The target is the bacterial Activator of Hsp90 ATPase homologue 1/2-like C-terminal domain-containing protein.

Target sequence: MTELTVNIDKVINASIERVFDAWLNPKMLSRFMKGMPDMSETDVEIDAREGGNFTFIMLLGDEKIPHTGKYLEISRPDRLVFTWASRYSVVDNSTVTLNFTKIDDNKSKISLSHVKFIDEEARSGHEGGWRCVLDKLNEVMR

Starting antibody Fv, numbered sequentially along each chain: VH: QITLKESGPTLVKPTQTLTLTCTVSGFSLTLYLVNWIRQPPGKALEWLGVIFFRGSTYYNAAFMSRLTITKDNSKNQVVLTMNNMDPVDTATYYCARFKDSLYPGGFKYWGQGTLVTVSS VL: DIQMTQSPSSLSASVGDRVTITCKASQDISYYLAWYQQKPGKAPKLLIYDASRRDTGVPDRFSGSGYGTDFTFTISSLQPEDIATYFCQQSETFPYTFGQGTKLEIK

Here is the predicted structure of the unmutated complex.
């Protein structure tokens, strides 16, 4: 049985430190942590430390779509690892890994990995969602 | 196997209320959204609305005064109710689901559709 | 509401021809666009999502491109079984809206 994963590389037009720090900033997260184009600002609560919890409540119309997790590794500015769970994800204790690579003083690359989807439809939906999040991040970083 | 099937009356008189039931199999209504879409003969598809995981809805403004969508997760049923039917509402009615649970990556799964004729 | 306008409304082509259908959105929808095939009496079949990504099992002769307001759907080498109506659909914002369709015939 082949393990289903999402792997996305994205170039962000900002310094590696700004890009990394945005993932631990509630005000920034509320603007870019959106899995669909028609979402308003996400309700964000985080305890930004290793072992700290987060809750992202994505908002589509009147619908609230909660996502929760725990920071497993915070290695500024290179690596961020956290768990990811939602009743609308097909896995509990799934793991998202972000690796940040400096390209130059104003350009960085994120490599996102998300693992252990139950089926291809869940995998492809999360791939679409993470692409949307990363596109929003690049917009916010300008 | 993922399936959706529309059932209900195929003939409705003007001013009457239409009730259609979409019965689903192979997926949970607690994890996937179901949409109602119709197609008047020879015309473009029209999106009517969607019901979300907890039963909230979003309706196309053109229909929202007459439209109610409800569901029963344990019976695998989504119900469309449309009041005050008119001959212009004659169409094939579909229930449909995205390929994904929430991301709008296209409607991959459709019922076979049911033609509803509104005439006296 | 976002209006989706297709061109042409109908098209005749020979087997083996390259076929191109366009879709224009009344406002910027980024890449949130899908293409469908519909045969008479049948439900639509999803071919392309996110403007350019083929759904699983869709032959590679079908492709899509575009961003913003102008989108193109292409059949690289028309086959007899491709007789159908083709239409686009935007999913950038509610209500989701569909193009009026392009009827494709083999001559």
């Amino acid at each position: 049985m082949t393990e289903l994963t999402v792997n996305i590389d994205k170039v962000i037009n900002a310094s590696i430190e700004r890009v990394f720090d945005a993932w631990l900033n509630p005000k920034m997260l509320s603007r870019f942590m959106k899995g669909m184009p028609d979402m308003s600002e996400t309700d964000v609560e985080i305890d930004a430390r290793e072992g700290g919890n987060f809750t992202f409540i994505m908002l589509l119309g009147d619908e609230k779509i909660p996502h929760t997790g725990k920071y497993l590794e915070i290695s500024r500015p290179d690596r961020l690892v956290f768990t990811w769970a939602s009743r609308y994800s097909v896995v509990d204790n799934s793991t998202v890994t972000l690796n940040f690579t400096k390209i130059d003083d104003n350009k960085s690359k994120i490599s996102l990995s998300h693992v252990k989807f139950i089926d291809e439809e869940a995998r492809s939906g999360h791939e679409g969602g993470w692409r949307c999040v990363l596109d929003k991040l690049n917009e916010v970083m300008r | 196997q993922i399936t959706l099937k529309e059932s209900g009356p195929t003939l409705v008189k003007p001013t009457q209320t239409l009730t259609l039931t979409c019965t689903v199999s192979g997926f949970s209504l607690t994890l996937y959204l179901v949409n109602w879409i119709r197609q008047p003969p020879g015309k473009a598809l029209e999106w009517l609305g969607v019901i979300f995981f907890r039963g909230s809805t979003y309706y196309n403004a053109a229909f929202m005064s007459r439209l109610t969508i409800t569901k029963d997760n344990s019976k695998n049923q989504v119900v469309l109710t449309m009041n005050n039917m008119d001959p212009v509402d004659t169409a094939t009615y579909y229930c449909a689901r995205f390929k994904d649970s929430l991301y709008p990556g296209g409607f991959k799964y459709w019922g076979q559709g049911t033609l509803v004729t509104v005439s006296s | 509401d976002i209006q989706m306008t297709q061109s042409p409304s109908s098209l005749s082509a020979s087997v083996g021809d390259r076929v191109t259908i366009t879709c224009k959105a009344s406002q910027d929808i980024s890449y949130y666009l899908a293409w469908y095939q519909q045969k008479p009496g049948k439900a639509p079949k999803l071919l392309i999502y996110d403007a350019s990504r083929r759904d699983t099992g869709v032959p590679d002769r079908f492709s899509g491109s575009g961003y913003g307001t102008d989108f193109t759907f292409t059949i690289s080498s028309l086959q007899p079984e491709d007789i159908a109506t083709y239409f686009c659909q935007q999913s950038e914002t509610f209500p989701y809206t569909f193009g009026q369709g392009t009827k494709l015939e083999i001559k």

All structures and binding changes here are computed predictions, not measurements.

## Trial 1: VL 93

We begin with T to K at position 93 of VL, where threonine hydrogen-bonds to target D38. Following this substitution, predicted binding is greatly enhanced, and the variant becomes the incumbent, the design that subsequent trials build on.

K93 packs against D38, while VL E92 gains contact with target P37 and VH Y103 with target G129. A positive charge plausibly suits the acidic D38, although no salt bridge appears.

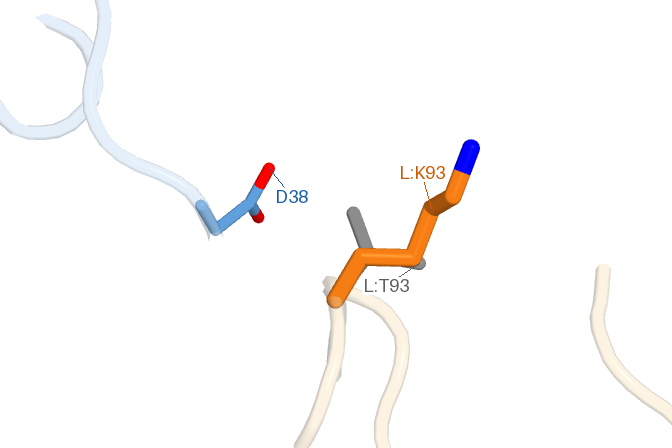
T to K at VL position 93 beside target D38, with the old side chain gray, the new one orange and the target blue. In every panel, a dashed line is a polar contact in that particular model; some don't hold up in repeat predictions, and the text doesn't count them.

## Trial 2: VH 54 and 58

VH takes R to S at position 54 and Y to I at position 58. R54 forms a salt bridge with target E63 and hydrogen-bonds to target Y88 and the K64 backbone; Y58 has no stable contact. The predicted binding call is a gain, and both substitutions join the incumbent.

S54 hydrogen-bonds to E63 through side chain and backbone, and I58 rests against target L60. Either the compact polar fit or the added hydrophobic contact could outweigh the lost salt bridge.

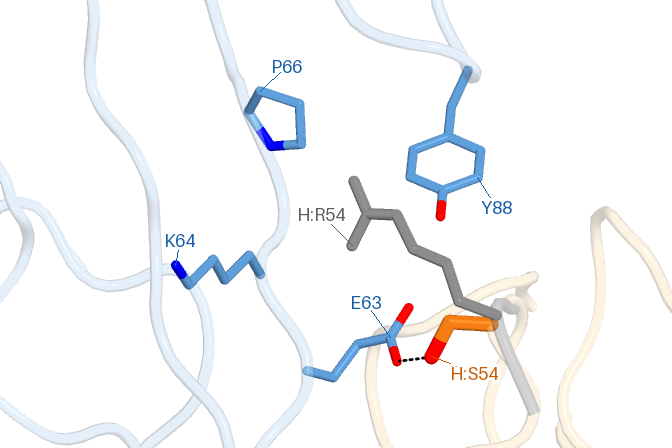
R to S at VH position 54, with target E63, K64, P66 and Y88.

## Trial 3: VH 54 and 100

Next come S to R at position 54 and D to I at position 100, both in VH. S54 bonds to target E63, and D100 lies against target G125. In the model, this binder falls far short of the incumbent.

R54 regains its salt bridge at the expense of serine's bonds. I100 contacts target S124 and G125, while VH Y103 loses target G125 and G129. The branched isoleucine may disturb packing along this helix, but its effect cannot be separated from arginine's.

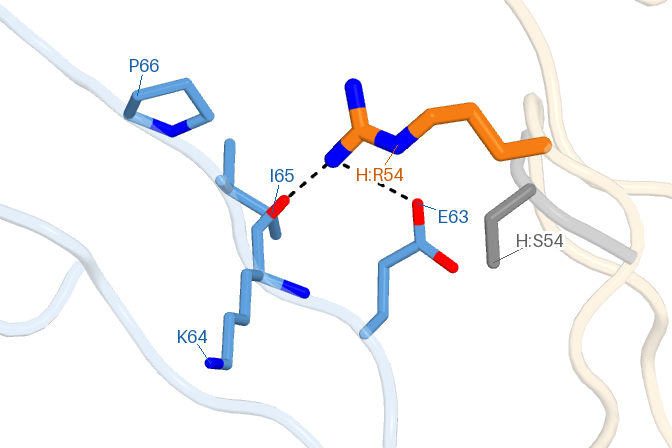
S to R at VH position 54, with target E63, K64, I65 and P66.

## Trial 4: VH 52 and 53

VH receives F to Y at position 52 and F to P at position 53. F52 touches target L60 and E63, and F53 touches target E63 and Y88. Our model suggests that the pair severely hinders recognition, so the incumbent stays.

Y52 keeps the same partners, but P53 retains only Y88, and VH S54 and S56 each lose a hydrogen bond to E63. Proline may reshape the loop, though the added hydroxyl could also contribute.

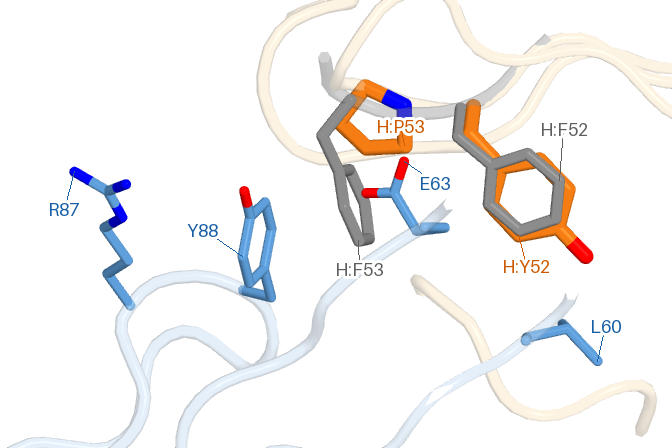
F to Y at VH position 52 and F to P at VH position 53, with target L60, E63, R87 and Y88.

## Trial 5: VH 56 and VL 94

This trial pairs S to F at VH position 56 with F to M at VL position 94. S56 hydrogen-bonds to target E63; F94 packs against target D38 and L60 and bonds to D38 through its backbone. Following these substitutions, predicted binding is reduced, and neither is kept.

F56 trades its hydrogen bond for packing along target G61, D62 and E63. M94 keeps only the backbone bond. The new packing apparently cannot repay these losses.

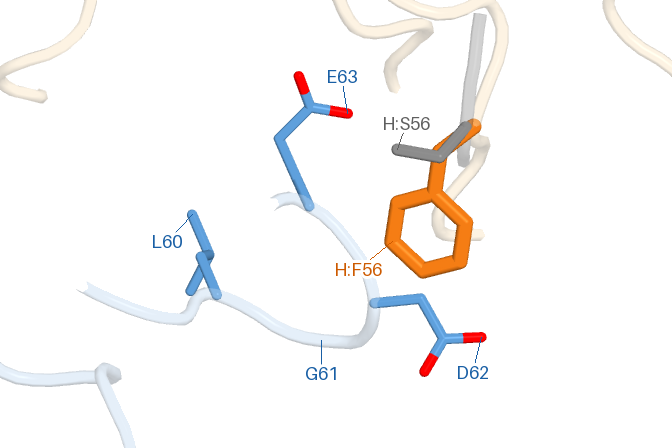
S to F at VH position 56, with target L60, G61, D62 and E63.

## Trial 6: VH 54 and 109

Consider S to D at position 54 and Y to S at position 109 of VH. The old residues hydrogen-bond to target E63 and E121, respectively. The computed binding call is a large loss, leaving the incumbent in place.

D54 puts a negative charge beside E63, and S109 makes no lasting contact. Repulsion is a likely cause, perhaps compounded by the missing bond to E121.

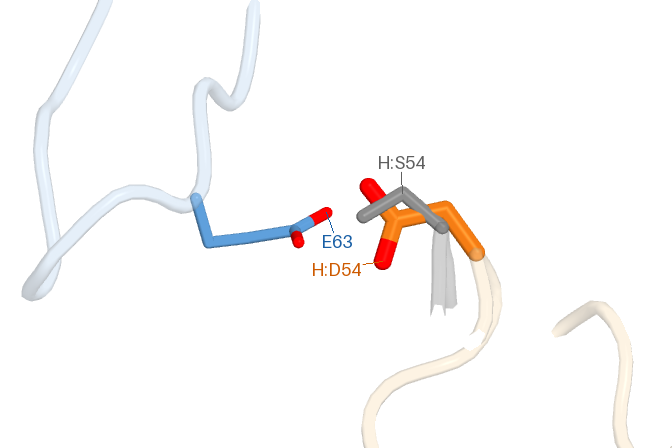
S to D at VH position 54, with target E63.

## Trial 7: VL 91

The substitution is S to W at VL position 91, where serine only grazes target P37. The binder is predicted to perform about like the incumbent, which is retained.

W91 does pack against P37. That proline already contacts VL Y32, so further coverage may add little.

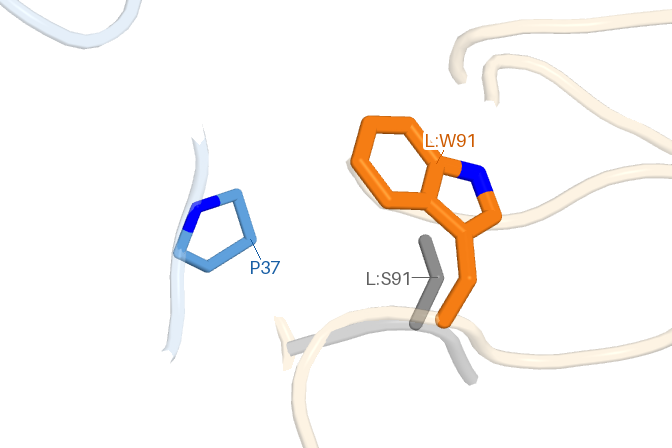
S to W at VL position 91, with target P37.

## Trial 8: VH 109 and VL 94

Here Y to K at VH position 109 accompanies F to N at VL position 94. Y109 bonds to target E121, and F94 contacts target D38 and L60. Our model suggests that the pair strongly hinders recognition, and it is dropped.

K109 scarcely reaches E121 despite its complementary charge. N94 only brushes D38, and VL K93 loses its packing there too. A small polar residue probably cannot replace the phenyl ring, though both substitutions may matter.

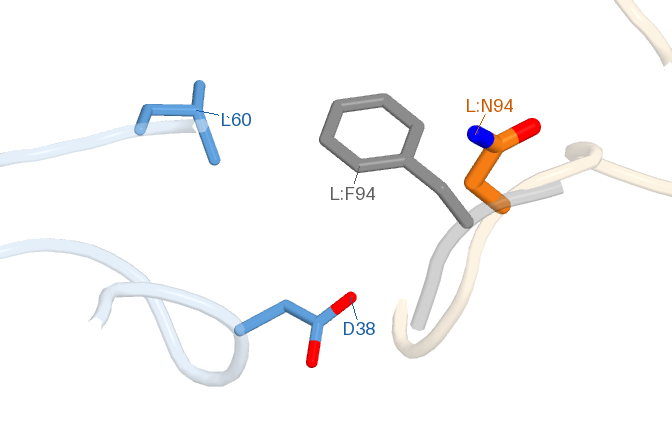
F to N at VL position 94, with target D38 and L60.

## Trial 9: VH 104 and VL 96

The substitutions are P to Y at VH position 104 and Y to M at VL position 96. P104 sits against target M36, which Y96 touches only lightly. Following the pair, modelled binding is reduced, and the incumbent stands.

Y104 hydrogen-bonds to the target G35 backbone and packs against target G35, M36 and G125; M96 has no persistent partner. Meanwhile, VH Y103 loses target G125 and G129, and VH Y109 loses its bond to target E121. The larger ring may gain contacts at its neighbours' expense.

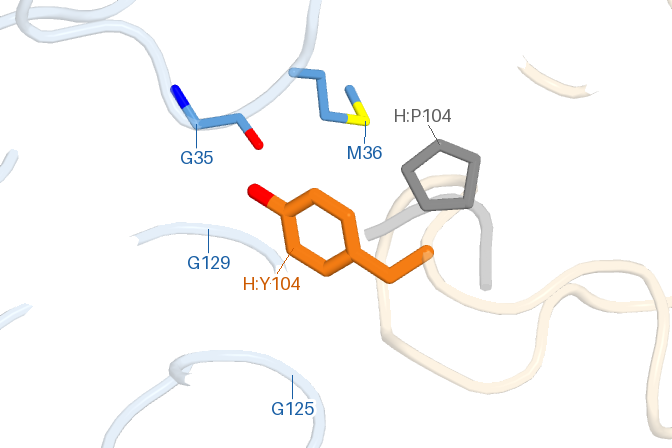
P to Y at VH position 104, with target G35, M36, G125 and G129.

## Trial 10: VH 109 and VL 32

Now take Y to N at VH position 109 and Y to M at VL position 32. The first tyrosine bonds to target E121, and the second rests on target P37. The binder underperforms the incumbent in the prediction and is set aside.

N109 makes no stable contact, while M32 still meets P37. Shorter reach at 109 or the loss of a flat ring against the proline could explain the decline.

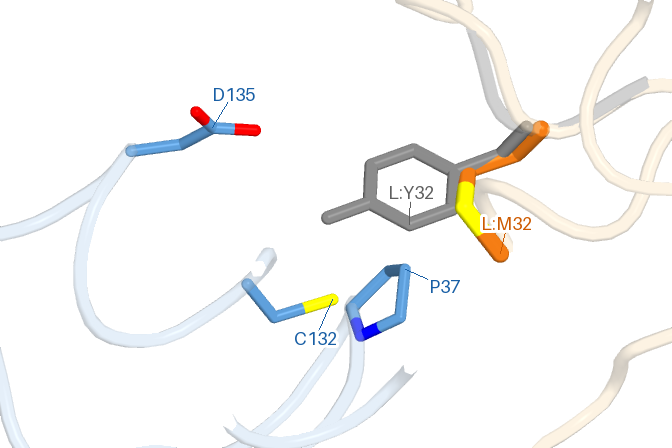
Y to M at VL position 32, with target P37, C132 and D135.

## Trial 11: VH 32 and 52

VH takes Y to N at position 32 and F to L at position 52. Y32 skims target E121, and F52 packs against target L60 and E63. The predicted binding call is a gain, making this variant the incumbent.

Both new residues keep those same contacts. Elsewhere, VH L31 meets target Y88, VH F53 meets target I65 and VH D100 bonds to target S124, although some contacts lapse, including the bond from VH Y109 to E121. Smaller side chains may let the loops settle differently, but neither substitution can be credited alone.

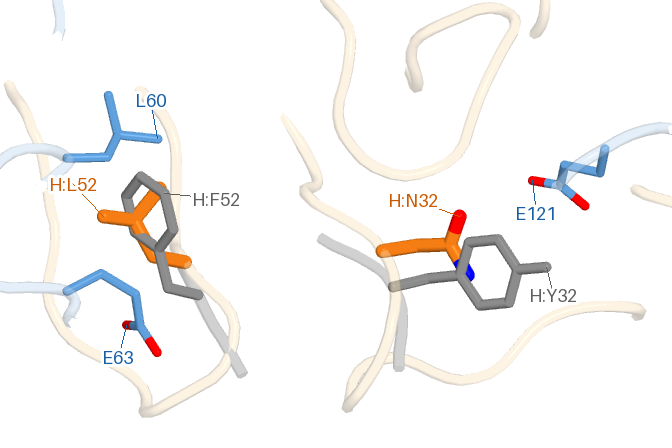
Y to N at VH position 32 and F to L at VH position 52, with target L60, E63 and E121.

## Trial 12: VH 102 and VL 93

This trial combines L to F at VH position 102 with K to H at VL position 93. L102 lies against target M36 and I65, and K93 against target D38. Our model suggests that the pair has little effect on recognition, so the incumbent remains.

F102 packs against target G125 instead, while H93 both touches and hydrogen-bonds to D38. The changes may each be neutral or may offset one another.

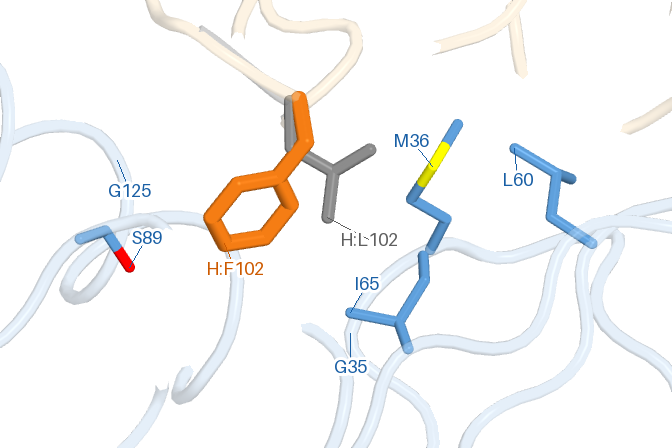
L to F at VH position 102, with target residues including M36, I65 and G125.

## Trial 13: VL 31 and 94

VL receives Y to L at position 31 and F to P at position 94. Y31 hydrogen-bonds to the backbone of target R131 and C132 and packs against target R131 and D135; F94 contacts target D38 and L60. Following these substitutions, predicted binding is sharply reduced, and both are discarded.

L31 has no steady partner. P94 still touches D38 but loses L60 and the backbone bond, consistent with proline's lack of an amide hydrogen. Both sites probably contribute.

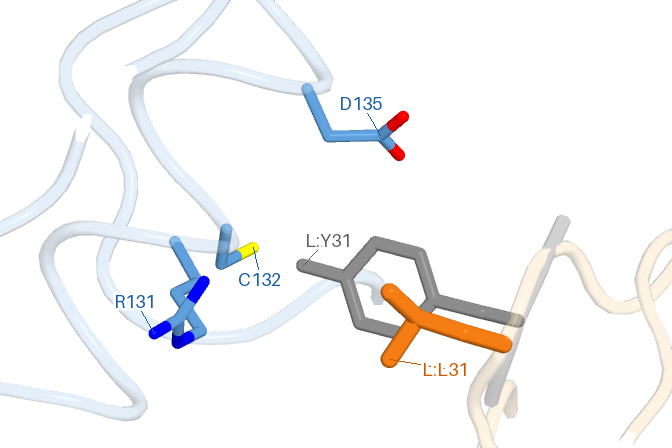
Y to L at VL position 31, with target R131, C132 and D135.

## Trial 14: VH 32 and 102

VH takes N to H at position 32 and L to F at position 102. N32 has only glancing contact with target E121, while L102 packs against target M36 and I65. The computed binding call is essentially no change, and the incumbent stays.

H32 packs against E121 and hydrogen-bonds to it, but F102 merely brushes target M36, G125 and H126. A polar gain may balance a hydrophobic loss.

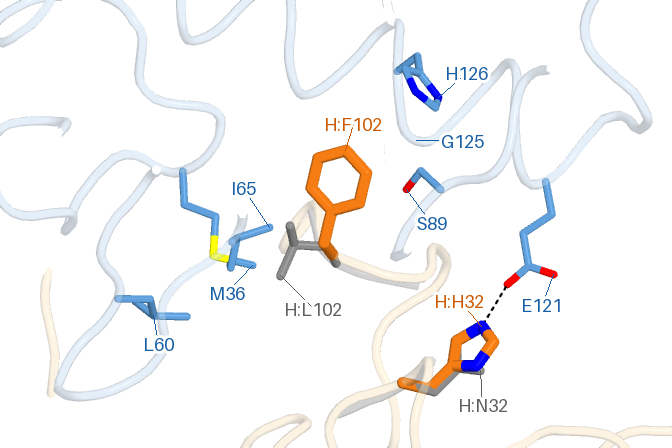
N to H at VH position 32 and L to F at VH position 102, with target residues including M36, I65, E121, G125 and H126.

## What this target wants

The best design comes from trial 11 and is predicted to bind far better than the start. It carries N32, L52, S54 and I58 in VH, and K93 in VL.

Final sequence: VH: QITLKESGPTLVKPTQTLTLTCTVSGFSLTLNLVNWIRQPPGKALEWLGVILFSGSTIYNAAFMSRLTITKDNSKNQVVLTMNNMDPVDTATYYCARFKDSLYPGGFKYWGQGTLVTVSS VL: DIQMTQSPSSLSASVGDRVTITCKASQDISYYLAWYQQKPGKAPKLLIYDASRRDTGVPDRFSGSGYGTDFTFTISSLQPEDIATYFCQQSEKFPYTFGQGTKLEIK

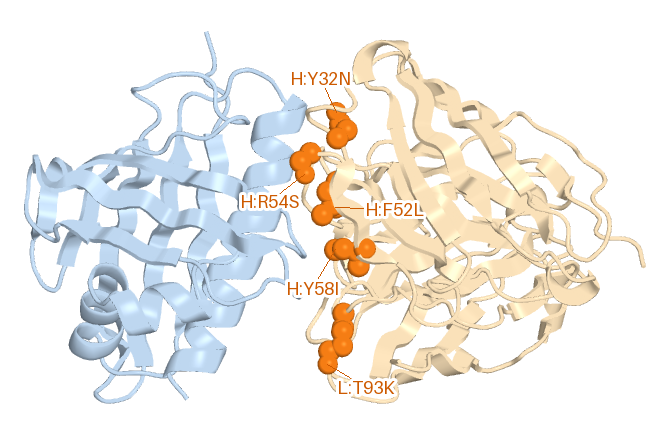
The final complex, with the target pale blue, the binder pale orange and side chains that differ from the start as orange spheres.

Around target L60, E63 and Y88, the predictions favor small, neutral hydrogen-bonding residues at VH 54 and 56, flanked by hydrophobic VH L52, F53 and I58. Near target D38 they favor lysine over threonine at VL 93, the only gain traced to a single substitution, though histidine may also serve. They also favor phenylalanine at VL 94, where every replacement loses contact with target L60.

Along the target helix, the favored design pairs VH R97 with E121, VH D100 with S124, VH Y103 with G128 and VL R53 with E127, while VL Y31 and Y32 offer rings and hydrogen bonds near target C132 and D135. VH L102 and P104 give target M36 nonpolar cover. Tyrosine at VH 109 seems worth keeping, since every variant replacing it fares worse, although the final contacts do not explain why.

The predictions disfavor either charge at VH 54, proline at VH 53 or VL 94, and bulky rings at VH 56 or 104. These cautions rest on paired substitutions, so each is an inference.